Client: What is the target, and where does the binder sit?

Consultant: It is azurin, a bacterial copper protein that transfers electrons. The site centers on a helix carrying an exposed aspartate and two leucines, with neighboring loops rich in phenylalanine and proline.

Client: Here is the target sequence: MIRPSLVAGLLGLCSLPLWAAPPCSVDLEASDRIAYDRELIEVSRSCREFTVNLRHSGTQEKTRMGHNWVLVRAADLPAVHDSGLLGGFANGFVQPGDARVIAASRLLGGGESQAVTFAVSRLQPGEQYRFFCSFPGHGGLMQGRLRLVD

And here is my starting antibody Fv: VH: EVQLVESGGGVVQPGRSLRLSCAASGFTFSDYAMHWVRQAPGKGLEWVAVILIGGFSKYYADSVKGRFTISRDNSKSTLYLQMNNLRAEDTAVYYCARDGWSGGDPGTSGFFSLAYWGQGTLVTVSS VL: QSVLTQPPSVSAAPGQKVTISCSGSSSNIGVEFASWYQQLPGTAPKLLIYDNDERPSGIPDRFSGSKSGTSATLGITGLQTGDEADYYCGTFDSSSLSLVFGGGTKLTVL

Predicted starting complex, target first:
Amino acid sequence: MIRPSLVAGLLGLCSLPLWAAPPCSVDLEASDRIAYDRELIEVSRSCREFTVNLRHSGTQEKTRMGHNWVLVRAADLPAVHDSGLLGGFANGFVQPGDARVIAASRLLGGGESQAVTFAVSRLQPGEQYRFFCSFPGHGGLMQGRLRLVD
Amino acid sequence: EVQLVESGGGVVQPGRSLRLSCAASGFTFSDYAMHWVRQAPGKGLEWVAVILIGGFSKYYADSVKGRFTISRDNSKSTLYLQMNNLRAEDTAVYYCARDGWSGGDPGTSGFFSLAYWGQGTLVTVSS
Amino acid sequence: QSVLTQPPSVSAAPGQKVTISCSGSSSNIGVEFASWYQQLPGTAPKLLIYDNDERPSGIPDRFSGSKSGTSATLGITGLQTGDEADYYCGTFDSSSLSLVFGGGTKLTVL
């Protein structure tokens, strides 16, 4: 004769949502497949500064598969990309002193990393921002959005 | 076959203007940065200017900055050089040259090399 | 004065080998790609070597390029009388944000 014992757990405790401060940094991977590992970076208004930790996860040399991270207003991307070609390797394919560039990493080869920090006050609410790789031929394949959030 | 044909050279007096053209054929013109290079009689090569693929960026040697303007018309596959306030030292054969790098291709193969050249057009600035 | 320094002339007999040097700096040859051009008498320049050591299609393998430190070198083996020409090195110079050429080297084949 049967008797399975079912005791339902009744303890519905300690499941309260926790509010954490938004991080003021993000890890970003750029690979030998000419791609970043994310298409969107969100920056909290609560951050005074924001840091992008760029890592080139590939193995190819800088001269063949260089990657950087260049932050601009969306409207400025085509012109900054075009003029960056004359920056050459020495300037990481960014024109020296280009006022349209909000932040930029140096050009990385495979296995290299850099942290890039910028003041969040450089961003305006409602403005559209893009990040891209300025290495020749990469900008159309390697870009994403950056936006200011609460 | 890639061809670049310059025209518009001639004899002009100092202080005058001249406009050079370079007709391009045998390739997708809009995919390449284009250059002007000059060579004074008996002298070496001197880079003059470049116009990049996006059409936003133009760069000049210091010797011509503010006097020369490079431009392109992709619908006509034609490169131009407007030369104002010409000086005796601007006397040279002017070559049109195509950058080796294709903007449709990722990487740097041929970047800042001059893969194809026209035959040149002579500009003489003389009183 | 050229940003890139080349010997003004070199000479050798047919069948021999020559090298032509191109001395630059850390703002050009040291960090950017080198290229080499041949200019036969009365003609436009022709690209011989790009990306330091690559040959365009149609350039025979007796032409070679290399780079070490801030210098580039053009090598020519099996010299022919048709190789008599002026030879120029070229590269991007990051200090002036422009292409620059060497002063040229006249090759004489005796």
């Amino acid at each position: 004769m049967i008797r399975p014992s079912l005791v339902a757990g009744l303890l519905g405790l300690c499941s309260l949502p926790l509010w954490a401060a938004p991080p003021c940094s993000v890890d970003l991977e750029a690979s030998d497949r000419i791609a970043y590992d994310r298409e969107l970076i969100e920056v909290s208004r609560s951050c005074r500064e924001f840091t992008v930790n760029l890592r080139h996860s590939g193995t190819q040399e800088k001269t063949r598969m260089g990657h950087n991270w260049v932050l601009v207003r969306a409207a400025d991307l085509p012109a900054v990309h075009d003029s960056g070609l004359l920056g050459g390797f020495a300037n990481g394919f960014v024109q020296p002193g280009d006022a349209r560039v909000i932040a930029a990493s140096r050009l990385l080869g495979g296995g290299e990393s850099q942290a890039v920090t910028f003041a969040v006050s450089r961003l305006q609410p409602g403005e559209q921002y893009r990040f891209f790789c300025s290495f020749p031929g990469h900008g159309g394949l390697m870009q994403g959005r950056l936006r200011l959030v609460d | 076959e890639v061809q670049l044909v310059e025209s518009g050279g001639g004899v002009v007096q100092p202080g005058r203007s001249l406009r050079l053209s370079c007709a391009a054929s045998g390739f997708t013109f809009s995919d390449y940065a284009m250059h002007w290079v000059r060579q004074a009689p008996g002298k070496g090569l001197e880079w003059v200017a470049v116009i990049l693929i996006g059409g936003f960026s133009k760069y000049y040697a210091d010797s011509v900055k503010g006097r020369f303007t490079i431009s392109r018309d992709n619908s006509k596959s034609t490169l131009y050089l407007q030369m104002n306030n010409l000086r005796a030292e601007d006397t040279a054969v002017y070559y049109c040259a195509r950058d080796g790098w294709s903007g449709g291709d990722p990487g740097t193969s041929g970047f800042f090399s001059l893969a194809y050249w026209g035959q040149g057009t002579l500009v003489t600035v003389s009183s | 004065q050229s940003v890139l320094t080349q010997p003004p002339s070199v000479s050798a007999a047919p069948g021999q080998k020559v090298t032509i040097s191109c001395s630059g700096s850390s703002s050009n040859i040291g960090v950017e790609f080198a290229s080499w051009y041949q200019q036969l008498p009365g003609t436009a320049p022709k690209l011989l070597i790009y990306d330091n050591d690559e040959r365009p299609s149609g350039i025979p393998d007796r032409f070679s390029g290399s780079k070490s430190g801030t210098s580039a070198t053009l090598g020519i083996t099996g010299l022919q009388t048709g190789d008599e020409a002026d030879y120029y090195c070229g590269t991007f110079d990051s200090s002036s944000l422009s292409l620059v050429f060497g002063g040229g080297t006249k090759l004489t084949v005796l």

Consultant: Every structure and binding outcome I describe is computed, not measured. H: and L: mark the binder's heavy and light chains, and unprefixed residues are azurin's. Numbering runs sequentially along each chain.

Client: L:Val31, in CDR-L1, rests against Phe89 and Ala90. Is this binder improved by L:V31S?

Consultant: It appears not; predicted binding hardly changes. Serine only grazes those residues, suggesting that valine's contact contributes little. We keep the starting design as the baseline.

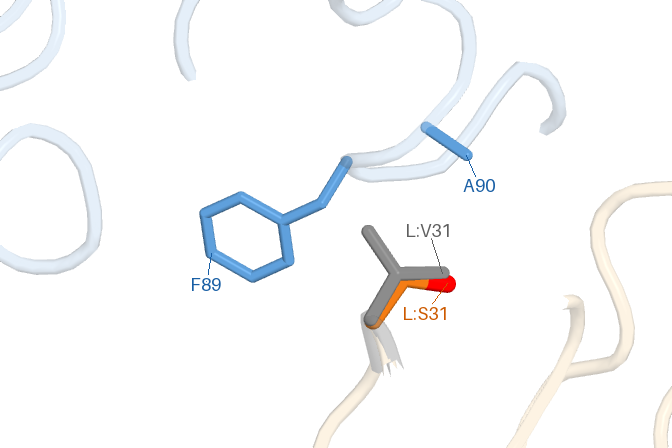
L:V31S beside Phe89 and Ala90, with the old side chain gray, the new one orange and target residues blue. Here and below, any dashes link polar atoms that lie close in one sampled model; the text counts only contacts that most of the models share.

Client: H:Leu52, in CDR-H2, touches Asp82, Leu85 and Leu86. Is the interaction likely to be reinforced by H:L52V?

Consultant: No, likely left as is, so leucine stays. The shorter valine misses Leu85 but still reaches Asp82 and Leu86, which seems sufficient.

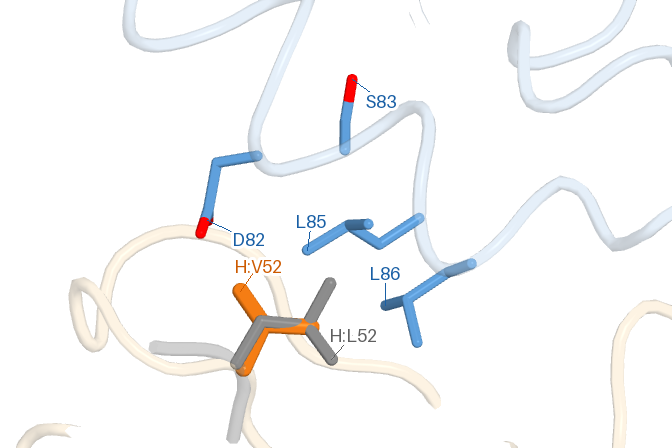
H:L52V near Asp82, Leu85 and Leu86.

Client: What's the likely effect of H:L52I, at that same leucine?

Consultant: Likely no real change, and the baseline stands. Isoleucine makes the same contacts as valine, so the exact hydrophobic shape appears unimportant here.

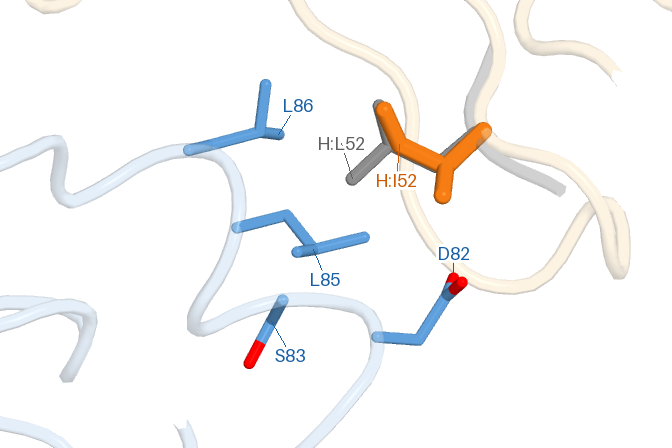
H:L52I near Asp82, Leu85 and Leu86.

Client: In CDR-H3, H:Thr108 hydrogen-bonds to the Thr63 backbone and touches Phe89, Phe135 and Pro136. How would you describe the impact of H:T108R on binding?

Consultant: Positive, most likely, and this mutant becomes the baseline. Arginine keeps the Thr63 bond and lies against Phe93 and Phe135. Its long chain and flat, charged tip may suit aromatic rings while still donating a hydrogen bond.

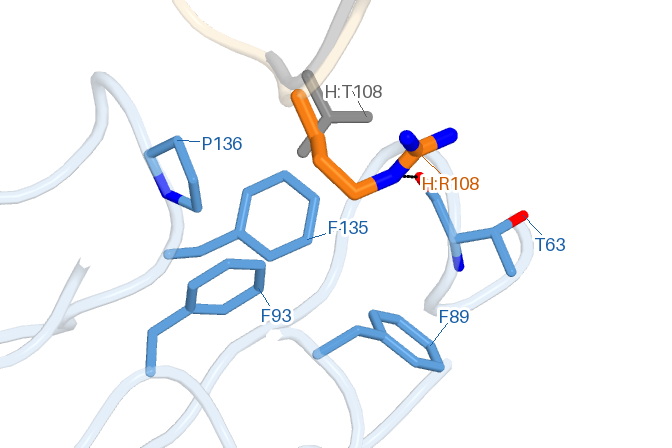
H:T108R with Thr63, Phe89, Phe93, Phe135 and Pro136.

Client: Nearby, H:Phe111 contacts Leu85 and Phe93. Would ordering H:F111I give me a better binder than I have now?

Consultant: Yes, a better binder by prediction, so we carry it forward. Isoleucine touches Pro136 instead, while H:Leu52 leaves Leu86 and H:Arg108 leaves Phe93. Those contacts don't explain the gain; perhaps a smaller hydrophobic group fits more easily.

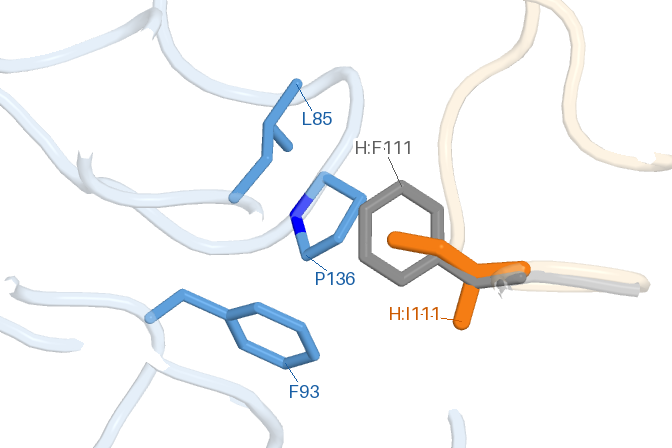
H:F111I among Leu85, Phe93 and Pro136.

Client: H:Ser57, in CDR-H2, hydrogen-bonds to Asp82 through both backbone and side chain, and also to the Ser83 backbone. Is the binder improved by H:S57H?

Consultant: It appears not; predicted binding worsens sharply, so serine stays. Histidine still touches Ser83 but keeps only a side-chain bond to Asp82. Its ring is probably too bulky to sit so close to the helix.

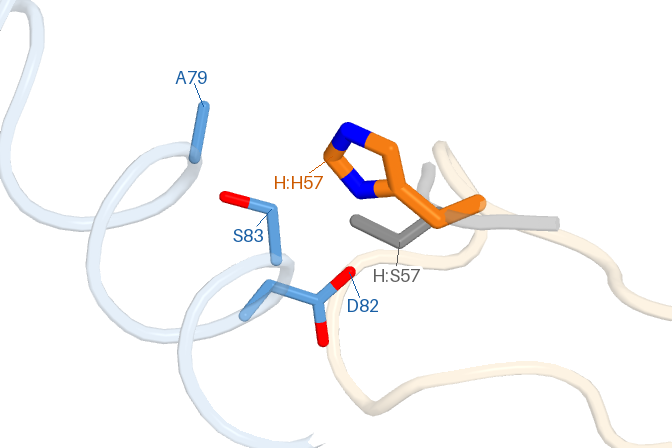
H:S57H beside Ala79, Asp82 and Ser83.

Client: H:Ile53 makes a backbone hydrogen bond to Asp82. Is the interaction likely to be reinforced by H:I53L?

Consultant: No, likely unchanged, and we keep isoleucine. Leucine scarcely meets Asp82, and H:Gly54 loses its bond there too. H:Leu52 regains Leu85 and Leu86, which may compensate.

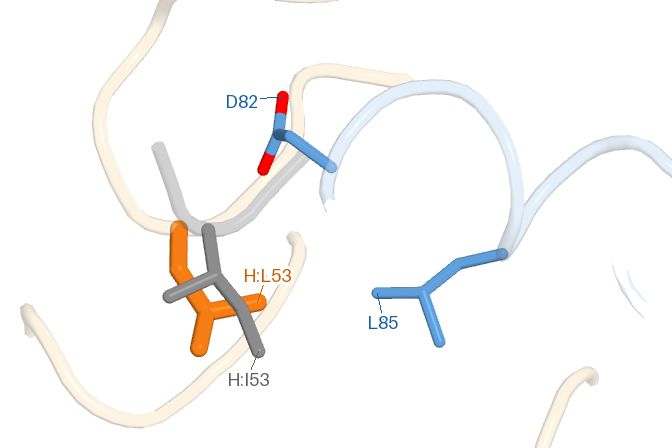
H:I53L near Asp82 and Leu85.

Client: L:Val31 now touches only Ala90. What's the likely effect of L:V31A?

Consultant: Likely no real change, so valine remains. Like serine, alanine just brushes Phe89 and Ala90, again suggesting that little depends on this side chain.

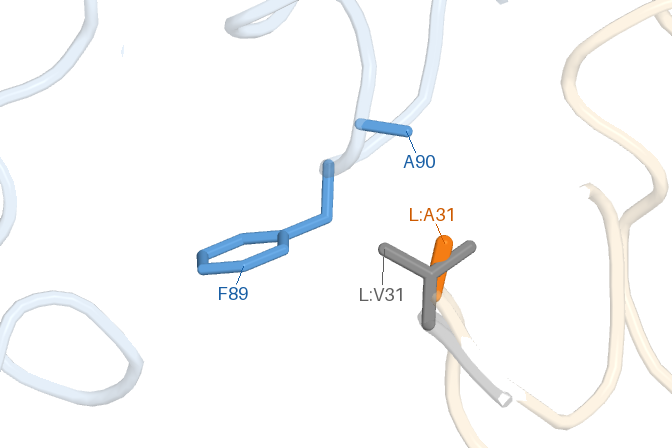
L:V31A beside Phe89 and Ala90.

Client: H:Trp101, in CDR-H3, lies against Leu85 and Pro136. How would you describe the impact of H:W101V?

Consultant: Strongly negative, most likely, so tryptophan stays. Valine reaches both residues, but H:Gly107 loses its backbone bond to Pro136, H:Val50 leaves Leu86, and contacts shift around Asp82. The broad indole probably fills space and braces the loop in a way valine cannot.

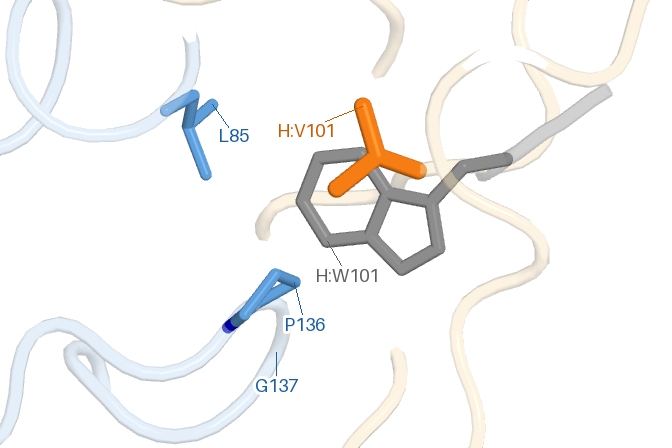
H:W101V with Leu85, Pro136 and Gly137.

Client: That H:Gly107 bond to Pro136 runs backbone to backbone. Would ordering H:G107Y give me a better binder?

Consultant: Yes, a better one is expected, and it becomes the baseline. The Pro136 bond goes, but tyrosine settles against Arg64 and Met65, H:Pro106 gains a backbone bond to His138, and H:Arg108 regains Phe93. The ring seems to cover surface that glycine cannot reach.

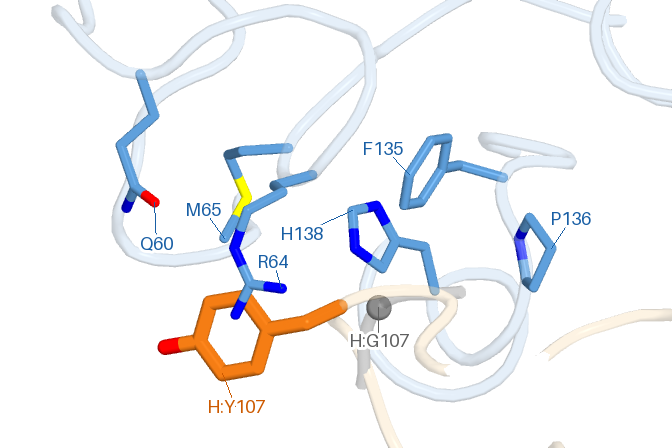
H:G107Y with Arg64, Met65, Pro136 and His138.

Client: H:Val50 touches Leu86, the H:Gly54 backbone bonds to Asp82, and H:Asp105 skims Pro136 and Gly137. Is the binder improved by H:V50L/H:G54N/H:D105Y?

Consultant: It appears not; modelled binding is far worse, and we take none of them. Leucine keeps Leu86 and asparagine bonds to Asp82, but tyrosine finds no lasting partner, and H:Ser57 loses its Asp82 bonds. CDR-H2 may be displaced, though no single replacement can be blamed.

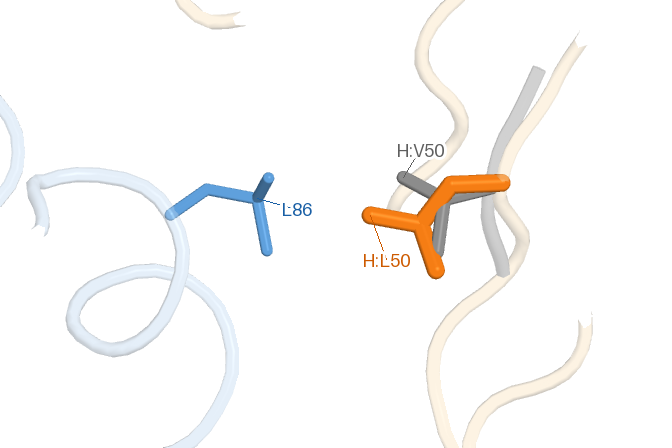
H:V50L beside Leu86.

Client: H:Leu52 now touches only Asp82, where H:Gly54 bonds, and L:Phe92 in CDR-L3 covers Leu86, Gly87 and Gly88. Is the interaction likely to be reinforced by H:L52S/H:G54L/L:F92Y?

Consultant: Yes, likely reinforced, and all three enter the baseline. H:Ser52 bonds to Asp82 and touches Leu86, H:Leu54 keeps the backbone bond while leaning on Asp82, and L:Tyr92 bonds to the Leu86 backbone. H:Ile53 also gains a backbone bond to Asp82. H:Ser57 again loses its Asp82 bonds, so the new ones may compensate, but the credit belongs to the set.

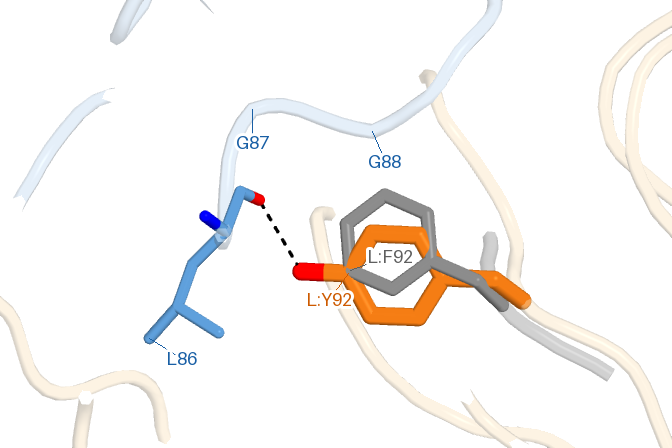
L:F92Y with Leu86, Gly87 and Gly88.

Client: The backbone of L:Ser94, in CDR-L3, bonds to Asn91. What's the likely effect of L:S94R?

Consultant: Likely a loss in binding, so serine stays. Arginine rests on Ala90 and gives up the Asn91 bond, apparently a poor exchange.

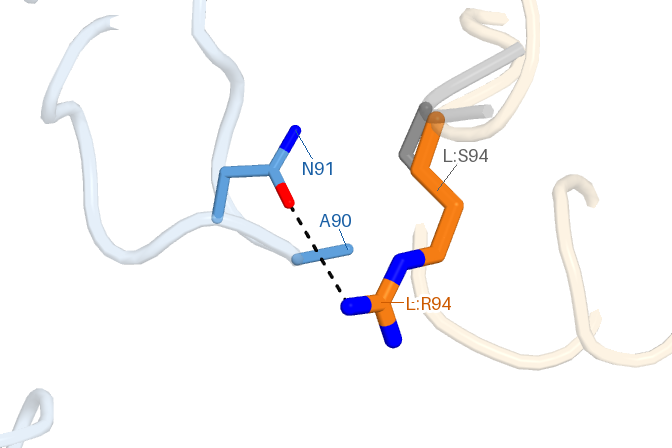
L:S94R near Ala90 and Asn91.

Client: H:Pro106 touches Ile34 and makes that backbone bond to His138. How would you describe the impact of H:P106T?

Consultant: Negligible, most likely, and proline remains. Threonine preserves both interactions and adds contact with Gly137 and His138. The backbone bond may matter more than which side chain accompanies it.

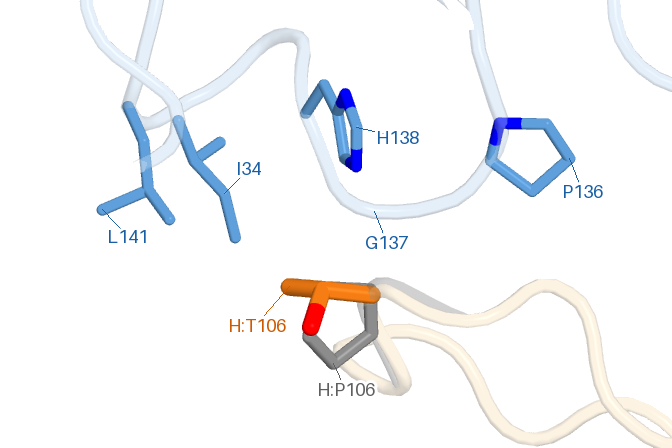
H:P106T with Ile34, Gly137 and His138.

Client: H:Ile111 now contacts Leu85 and Phe93, L:Phe33 touches Thr63 and Phe89, and L:Tyr92 sits on Leu86 and Gly88, bonding to the former. Would ordering H:I111F/L:F33L/L:Y92M give me a better binder?

Consultant: No, a much worse binder is predicted, and the baseline holds. H:Phe111 keeps the same partners, but L:Leu33 misses Thr63, L:Met92 lacks the Leu86 bond, and L:Ser94 loses Asn91. Removing two light-chain rings may loosen this side, though the mutant also undoes an earlier gain, so the causes cannot be separated.

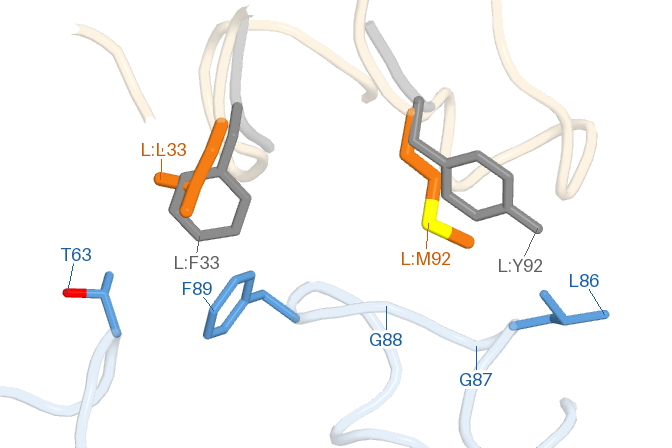
L:Y92M and L:F33L with Thr63, Leu86, Gly88 and Phe89.

Client: H:Ser52 bonds to Asp82 and touches Leu86. H:Phe56 lies on Ala79 and Asp82, with backbone bonds to Asp82 and Ser83, and H:Phe112 covers Leu86 and Gly88. Is the binder improved by H:S52G/H:F56Y/H:F112H?

Consultant: It appears not; predicted binding falls steeply, so we drop all three. Glycine loses the Asp82 bond, tyrosine gains Pro78 but loses the Ser83 bond, and histidine trades its packing for a bond to the Leu85 backbone. A salt bridge appears between L:Glu54 and Arg64, but seemingly cannot offset a looser hold on the helix. No one replacement is isolated.

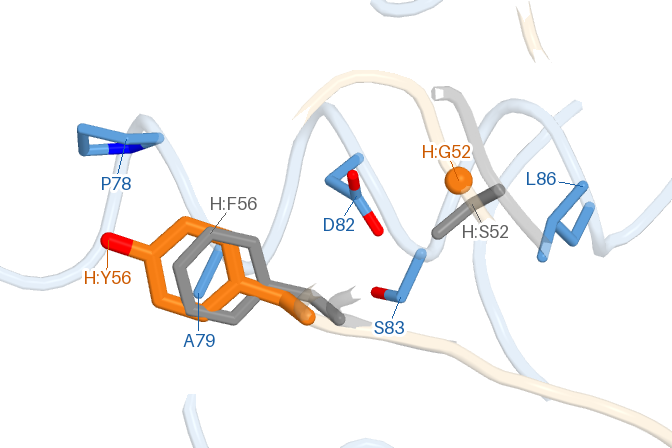
H:F56Y and H:S52G with Pro78, Ala79, Asp82, Ser83 and Leu86.

Client: Which design comes out best overall?

Consultant: The one carrying H:L52S/H:G54L/H:G107Y/H:T108R/H:F111I/L:F92Y. It is predicted to bind far better than the start, with a confidently modelled interface. Its sequence is: VH: EVQLVESGGGVVQPGRSLRLSCAASGFTFSDYAMHWVRQAPGKGLEWVAVISILGFSKYYADSVKGRFTISRDNSKSTLYLQMNNLRAEDTAVYYCARDGWSGGDPYRSGIFSLAYWGQGTLVTVSS VL: QSVLTQPPSVSAAPGQKVTISCSGSSSNIGVEFASWYQQLPGTAPKLLIYDNDERPSGIPDRFSGSKSGTSATLGITGLQTGDEADYYCGTYDSSSLSLVFGGGTKLTVL

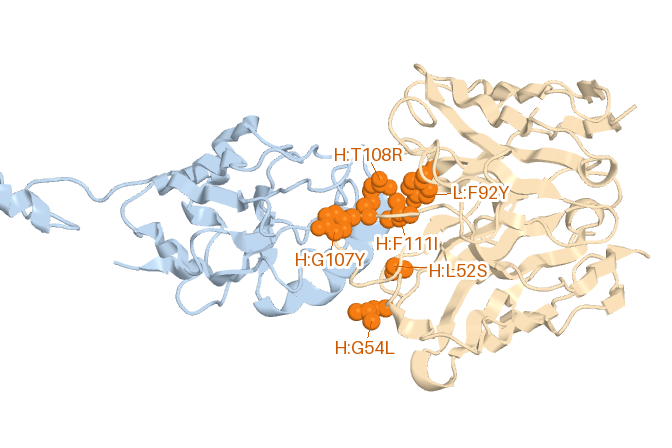
The final complex, with azurin pale blue, the binder pale orange and side chains that differ from the start as orange spheres.

Client: So what does azurin want from a binder?

Consultant: The predictions favor surrounding Asp82 with hydrogen bonds, here from H:Ser52 and the backbone of H:Ile53 through H:Phe56. They favor hydrophobic cover over Leu85 and Leu86, with a large ring at H:Trp101 and the smaller H:Ile111 alongside. On the loops, they favor aromatic H:Tyr107 against Arg64 and Met65, and H:Arg108 spanning Phe93, Phe135 and the Thr63 backbone. The hydrogen-bonding ring of L:Tyr92 also looks useful, as do L:Phe33 and H:Phe112, though the evidence for these and H:Ser52 comes from combined replacements.

They argue against shrinking H:Trp101 or putting bulky residues in place of H:Ser57 and L:Ser94. Little is expected from trimming L:Val31, exchanging aliphatic residues at H:52 or H:53, or putting threonine at H:106.